# Designing a nanobody against UPF0125 protein NCTC12871_01173

Target, from Pseudomonadota (possibly one domain of the protein): MSDIRITIAYALPKRHFLKSYTVSEGTTVEEAILHSKLLEKFPNIDLHKNKVGIFSRPVTLKDTVNNGDRIEIYRPLLADPREIRRQRAKEQAMNS

Starting nanobody, numbered sequentially along the chain: QVQLVESGGGLVQAGGSLKVSCAASGRISSSNPMAWFRQAPGKEREFVSGIVGEYTTHYADSVKGRFTISRDNTKNTVSLQMDSLKPEDTAVYYCAAAAEYVPPSEWEKKMDYWGQGTQVTVSS

This is the structural model for those sequences.
């Protein structure tokens, strides 16, 4: 089973998370994100709300990754002022 | 320390359906796999199905197409919907969970927490 190299990026208000990982061929976007333990490190990420892409192209959690791919986790689009305030509070607590 | 408690087992006729459920006493991250195993009398325990995250599921060949695993992270539960049951499905069904992310190829060997099991009996 061949190993491939991927990168996972997540934009934060004051910095960007960017790390590379070795995964097996056939790994999906979801598996790569779970393997990285990013959701444990940044508990405000919710894959129902945060969209994902590869090289700025939207992808699904079921899509497989290829060698050299950069998986991008986007901040959710917020239209509700109360939700915007809540999201900023979470992001500030994480960056402190 | 996580405690797993199965429920929903029972007696059902061949061709019938049954749903077993597993509740965890503490929160288990969606990144940590949960799985069902089963053990029939006189046989070794075998993997039935597992789930991690939202979409990553696997099934043993003997149950594929008949069983559906699902997970409710808000209730800390995993369920196994068993349709088209056969007498060969008779077993004690065990819930299991890992303490960290484990890729699907390793689920049979790397579960950390185990329930006490629930009996499923399928009569002819």
């Amino acid at each position: 089973m061949s190993d491939i190299r991927i990168t996972i990026a997540y934009a934060l208000p004051k910095r960007h998370f960017l790390k590379s990982y070795t995964v097996s061929e056939g790994t999906t976007v979801e598996e790569a994100i779970l393997h990285s333990k990013l959701l444990e490190k940044f508990p405000n990420i919710d894959l129902h709300k945060n969209k994902v892409g590869i090289f700025s192209r939207p992808v699904t959690l079921k899509d497989t990754v290829n060698n050299g791919d950069r998986i991008e986790i986007y901040r959710p689009l917020l239209a509700d002022p109360r939700e915007i305030r809540r999201q900023r509070a979470k992001e500030q607590a994480m960056n402190s | 320390q996580v405690q797993l408690v199965e429920s929903g087992g029972g007696l059902v006729q061949a061709g019938g359906s049954l749903k077993v459920s597993c509740a965890a006493s503490g929160r288990i991250s969606s990144s940590n796999p949960m799985a069902w195993f089963r053990q029939a009398p006189g046989k070794e325990r075998e993997f039935v199905s597992g789930i991690v995250g939202e979409y990553t599921t696997h099934y043993a060949d003997s149950v594929k197409g008949r069983f559906t695993i699902s997970r409710d992270n808000t209730k800390n539960t995993v369920s196994l919907q068993m349709d088209s049951l056969k007498p060969e499905d008779t077993a004690v069904y065990y819930c299991a969970a890992a303490a960290e992310y484990v890729p699907p190829s390793e689920w049979e060997k790397k579960m950390d927490y185990w329930g006490q099991g629930t009996q499923v009996t399928v009569s002819s």

All structures and outcomes here are computed predictions rather than measurements.

## Candidate 1

Problem: Is S105W, in the binder's CDR3, predicted to help or harm binding?

Solution: It harms. S105 has no stable contact with the target, and with tryptophan the binder cannot be placed reliably. The contacts do not reveal why.

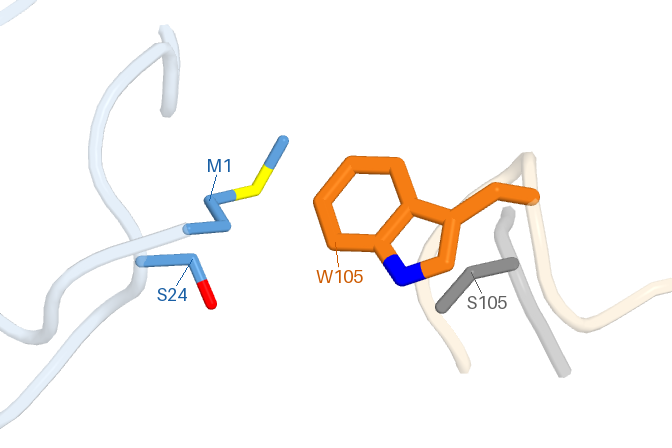
S105W near target M1 and S24, with the old side chain gray, the new one orange and target residues blue. Dashes in these pictures mark polar contacts in a single prediction; the discussion ignores those that don't recur across predictions.

## Candidate 2

Problem: After Y55D in CDR2, is the binder expected to attach better?

Solution: No, less well. Y55 rests against target E30, L61 and K62, with a backbone hydrogen bond to E30. Aspartate leaves the pose uncertain, probably because it removes the ring and brings negative charge near E30.

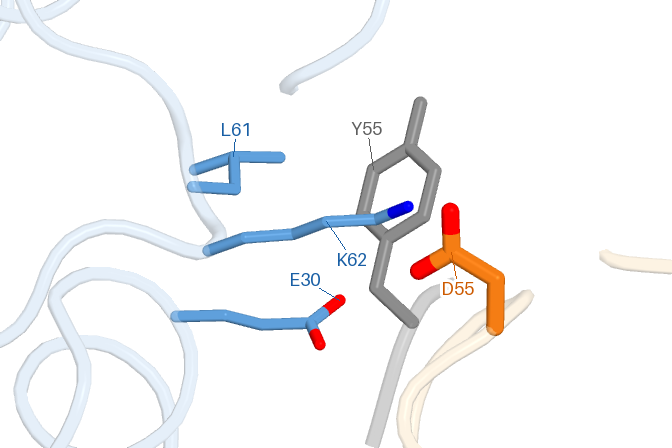
Y55D, overlaid on the earlier pose, with target E30, L61 and K62.

## Candidate 3

Problem: Does G53N in CDR2 hurt predicted binding?

Solution: Yes, it hurts. G53 only grazes target E30 and L34, and no dependable pose emerges with asparagine. The loop may need glycine's small size or backbone freedom.

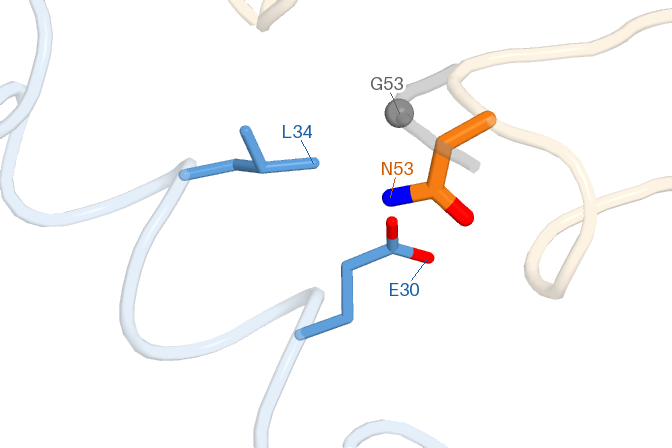
G53N, overlaid on the earlier pose, with target E30 and L34.

## Candidate 4

Problem: Is modelled binding diminished by Y101V in CDR3?

Solution: Yes, diminished. Y101 lies against L34 and H35 on a target helix, whereas the valine variant has no clear placement. Valine is hydrophobic but probably too short to replace the ring.

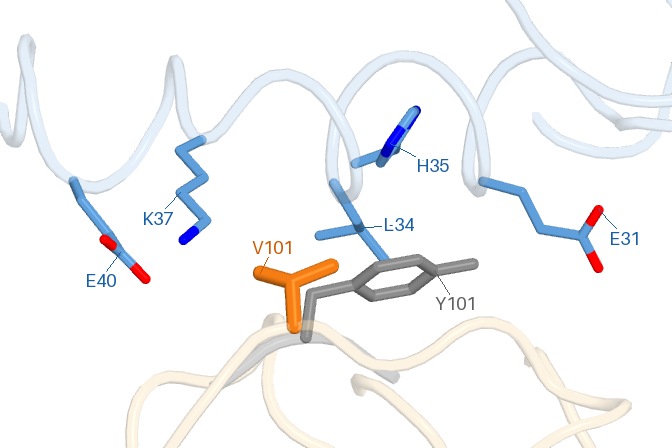
Y101V, overlaid on the earlier pose, with target L34, H35 and K37.

## Candidate 5

Problem: Would T56I in CDR2 be worth keeping for binding?

Solution: No, predicted binding declines. T56 hydrogen-bonds to target E30 through both side chain and backbone, and touches target E31. Isoleucine lacks the hydroxyl, which may explain why its pose is unresolved.

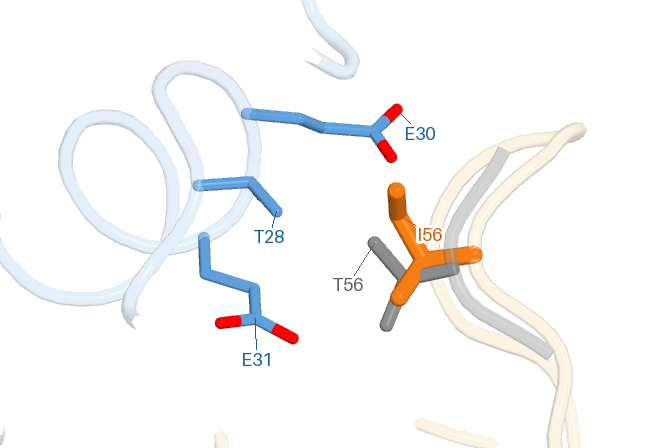
T56I, overlaid on the earlier pose, with target T28, E30 and E31.

## Candidate 6

Problem: The budget covers only changes expected to improve binding. Does T56R qualify?

Solution: It doesn't; predicted binding goes down. Arginine might seem suited to target E30 and E31, but threonine's hydrogen bonds give way to an uncertain pose. A compact fit appears to matter more than opposite charge.

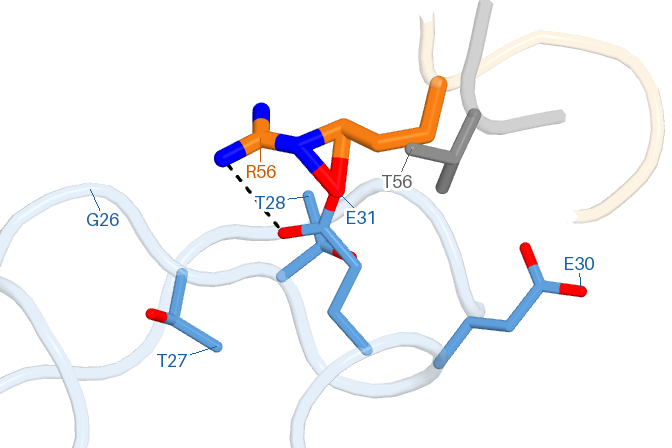
T56R with target T28, E30 and E31.

## Candidate 7

Problem: Does S31D, in the binder's CDR1, help or harm predicted binding?

Solution: It harms. The serine merely brushes target L34, L39 and E40, and the aspartate variant finds no convincing position. Such light contacts explain little, though repulsion from E40 is possible.

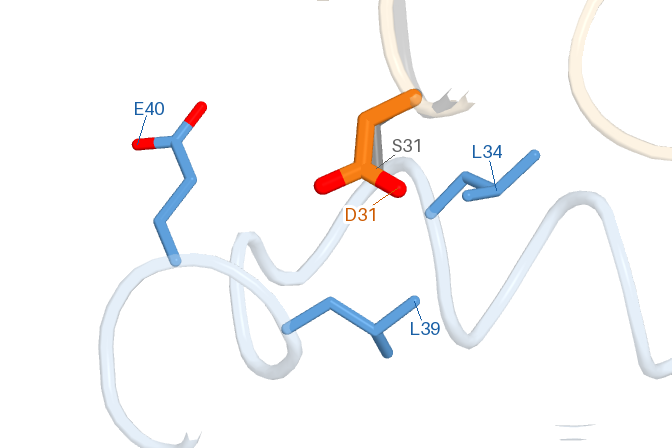
S31D with target L34, L39 and E40.

## Candidate 8

Problem: Is the binder predicted to attach better after T56S?

Solution: Yes, it attaches better. Serine preserves threonine's contacts with target E30 and E31 and adds a hydrogen bond to target T28. Binder H58 gains a hydrogen bond to target E31, and binder V52 shifts from target L34 to E31. Dropping the methyl group plausibly lets the loop settle more snugly. T56S enters the running best.

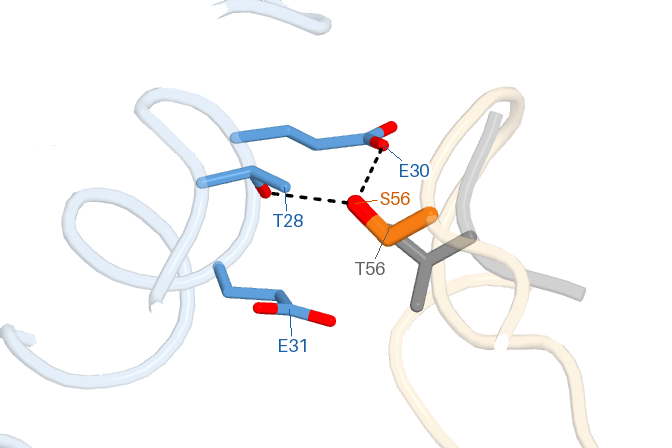
T56S with target T28, E30 and E31.

## Candidate 9

Problem: Is E54G in CDR2 expected to hurt binding?

Solution: Yes, it hurts. E54 touches and hydrogen-bonds to target H48, while glycine retains only the backbone bond to target E30. Binder Y55 takes over the H48 contacts and binder V52 returns from target E31 to L34, apparently without making up the loss.

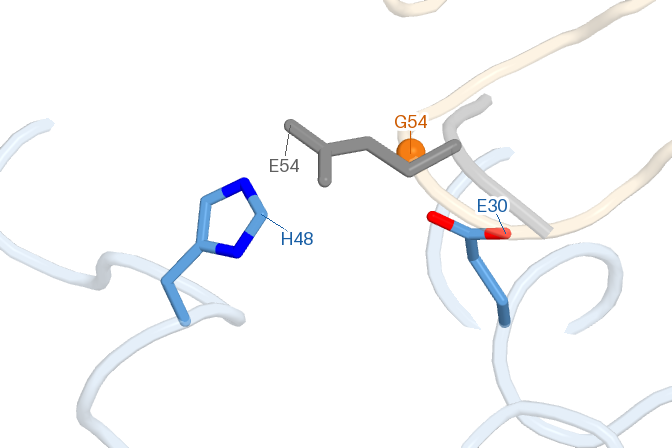
E54G with target E30 and H48.

## Candidate 10

Problem: Is computed binding diminished by P104F in CDR3?

Solution: No, it is enhanced. Proline touches target E31, whereas phenylalanine spreads over target M1, S24, G26 and T27. The broad ring seems to cover a surface that proline cannot reach. The running best now carries T56S/P104F.

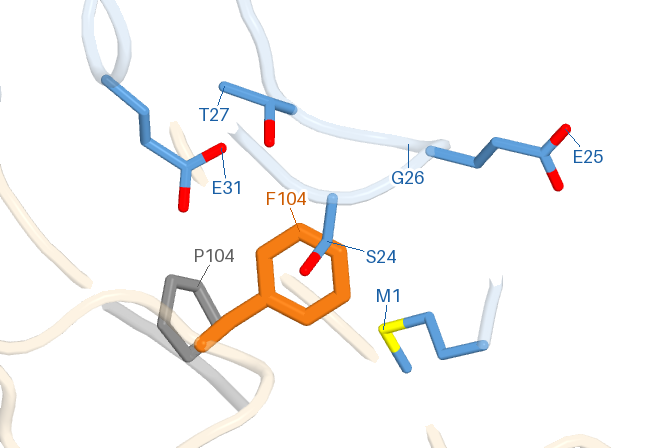
P104F with target M1, S24, G26, T27 and E31.

## Candidate 11

Problem: Would Y101D be worth adopting for binding?

Solution: No, predicted binding declines sharply. In the running best, Y101 covers target L34 and H35 and hydrogen-bonds to the backbone of target E31. With aspartate the pose becomes unreliable; a short, charged group is probably a poor cover for leucine.

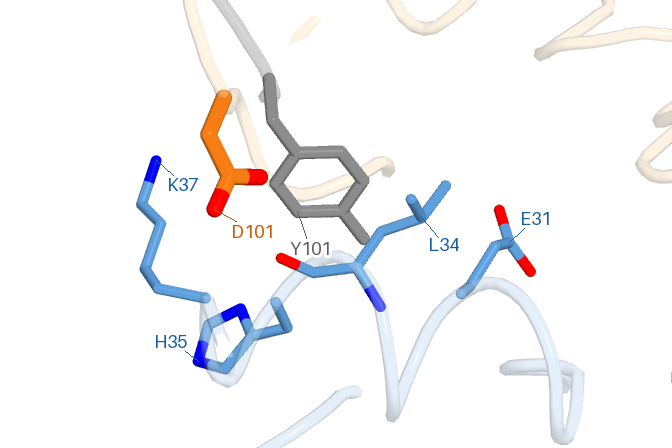
Y101D, overlaid on the earlier pose, with target E31, L34 and H35.

## Candidate 12

Problem: Does the binder's S31I qualify as a predicted gain in binding?

Solution: It doesn't; binding drops steeply. Isoleucine turns serine's glancing contact with target L34 into real packing, but binder F104 loses target S24, G26 and T27. The added bulk may tilt the binder, so a local gain costs more elsewhere.

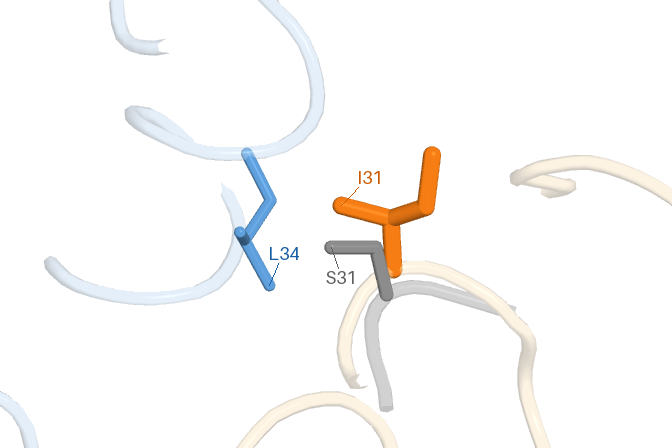
S31I with target L34.

## Candidate 13

Problem: Is S105W, now made on T56S/P104F, predicted to help or harm binding?

Solution: It helps. Serine's hydrogen bond to target S24 is exchanged for tryptophan packing against target V23, S24 and H35, and binder P103 also meets H35. The same change fares worse in candidate 1, so it seems to depend on S56, F104 or both positioning the binder. S105W joins the running best.

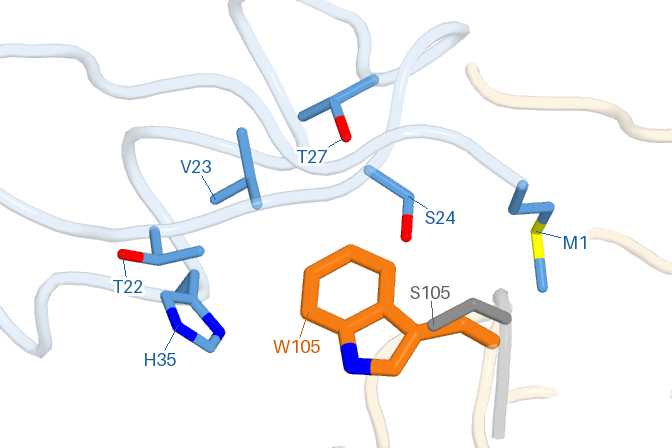
S105W with target V23, S24 and H35.

## Candidate 14

Problem: After Y101S, is the binder expected to attach better?

Solution: No, far less well. Tyrosine presses against target L34 and H35, while serine hardly reaches them or target K37. Together with the valine and aspartate results, this suggests that the large ring matters and a hydroxyl alone is insufficient.

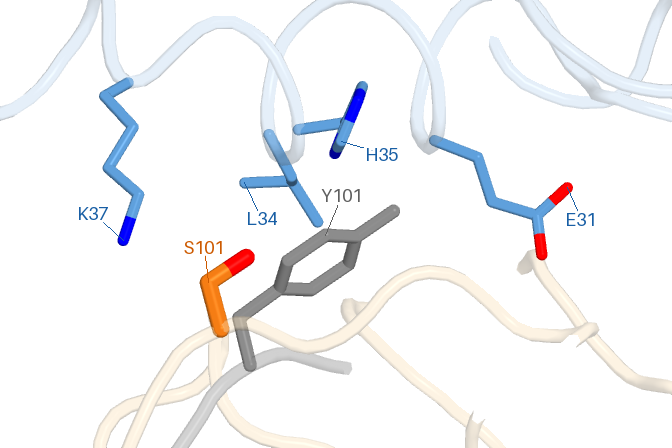
Y101S with target L34, H35 and K37.

## Candidate 15

Problem: Does E54L hurt modelled binding?

Solution: Yes, badly. Leucine offers bulk but cannot reproduce glutamate's side-chain hydrogen bond to target H48, and the binder's placement becomes doubtful. Since glycine also does worse, the position appears to need both reach and polarity.

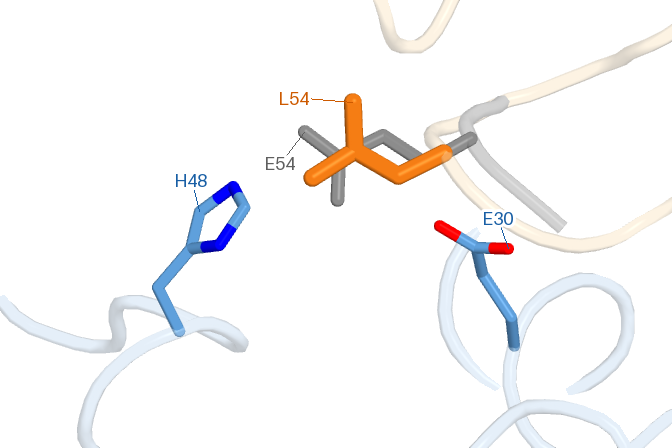
E54L with target E30 and H48.

## Candidate 16

Problem: Is predicted binding diminished by W105M?

Solution: Yes, greatly. Methionine contacts target M1 in place of V23, S24 and H35. The binder's S56, P103 and F104 also lose packing against target T28, H35 and M1, respectively. Tryptophan's rigid ring probably braces the interface in a way a flexible chain cannot.

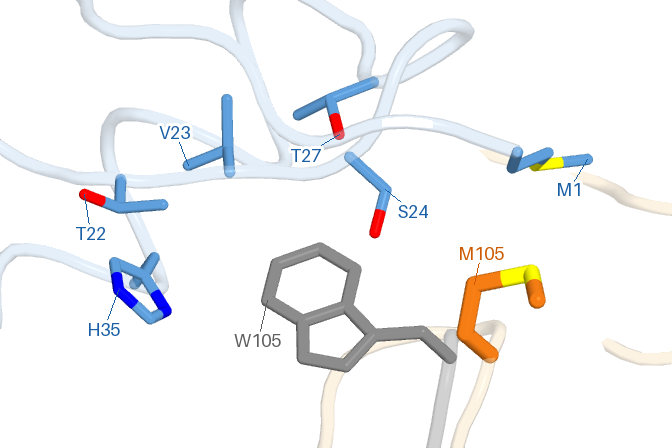
W105M with target M1, V23, S24 and H35.

## What this target wants

The best design overall is T56S/P104F/S105W, with a confidently modelled interface and far better predicted binding than the start.

Final sequence: QVQLVESGGGLVQAGGSLKVSCAASGRISSSNPMAWFRQAPGKEREFVSGIVGEYSTHYADSVKGRFTISRDNTKNTVSLQMDSLKPEDTAVYYCAAAAEYVPFWEWEKKMDYWGQGTQVTVSS

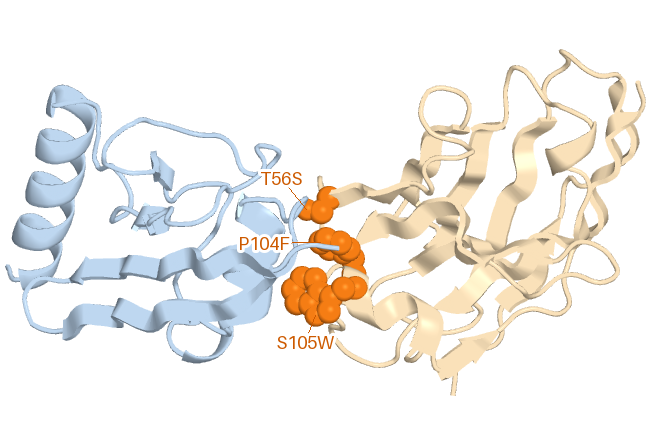
The final complex, with the target pale blue, the binder pale orange and the changed side chains as orange spheres.

In CDR2, the predictions favor precise polar contacts around target E30 and E31. Binder position 56 prefers a small hydroxyl, with serine reaching target T28 and E30. Binder E54 pairs with target H48, and binder Y55 covers target E30, L61 and K62. Binder V52 and H58 both meet target E31, though neither is varied here.

In CDR3, they favor aromatic rings: Y101 on target L34 and H35, F104 on target M1, S24, G26 and T27, and W105 on target V23, S24 and H35. The tryptophan pays off only with the other two changes in place.

The predictions argue against shrinking the rings at binder positions 55, 101 and 105, removing the polar side chain at 54, putting bulk at 56, or enlarging binder G53 or S31.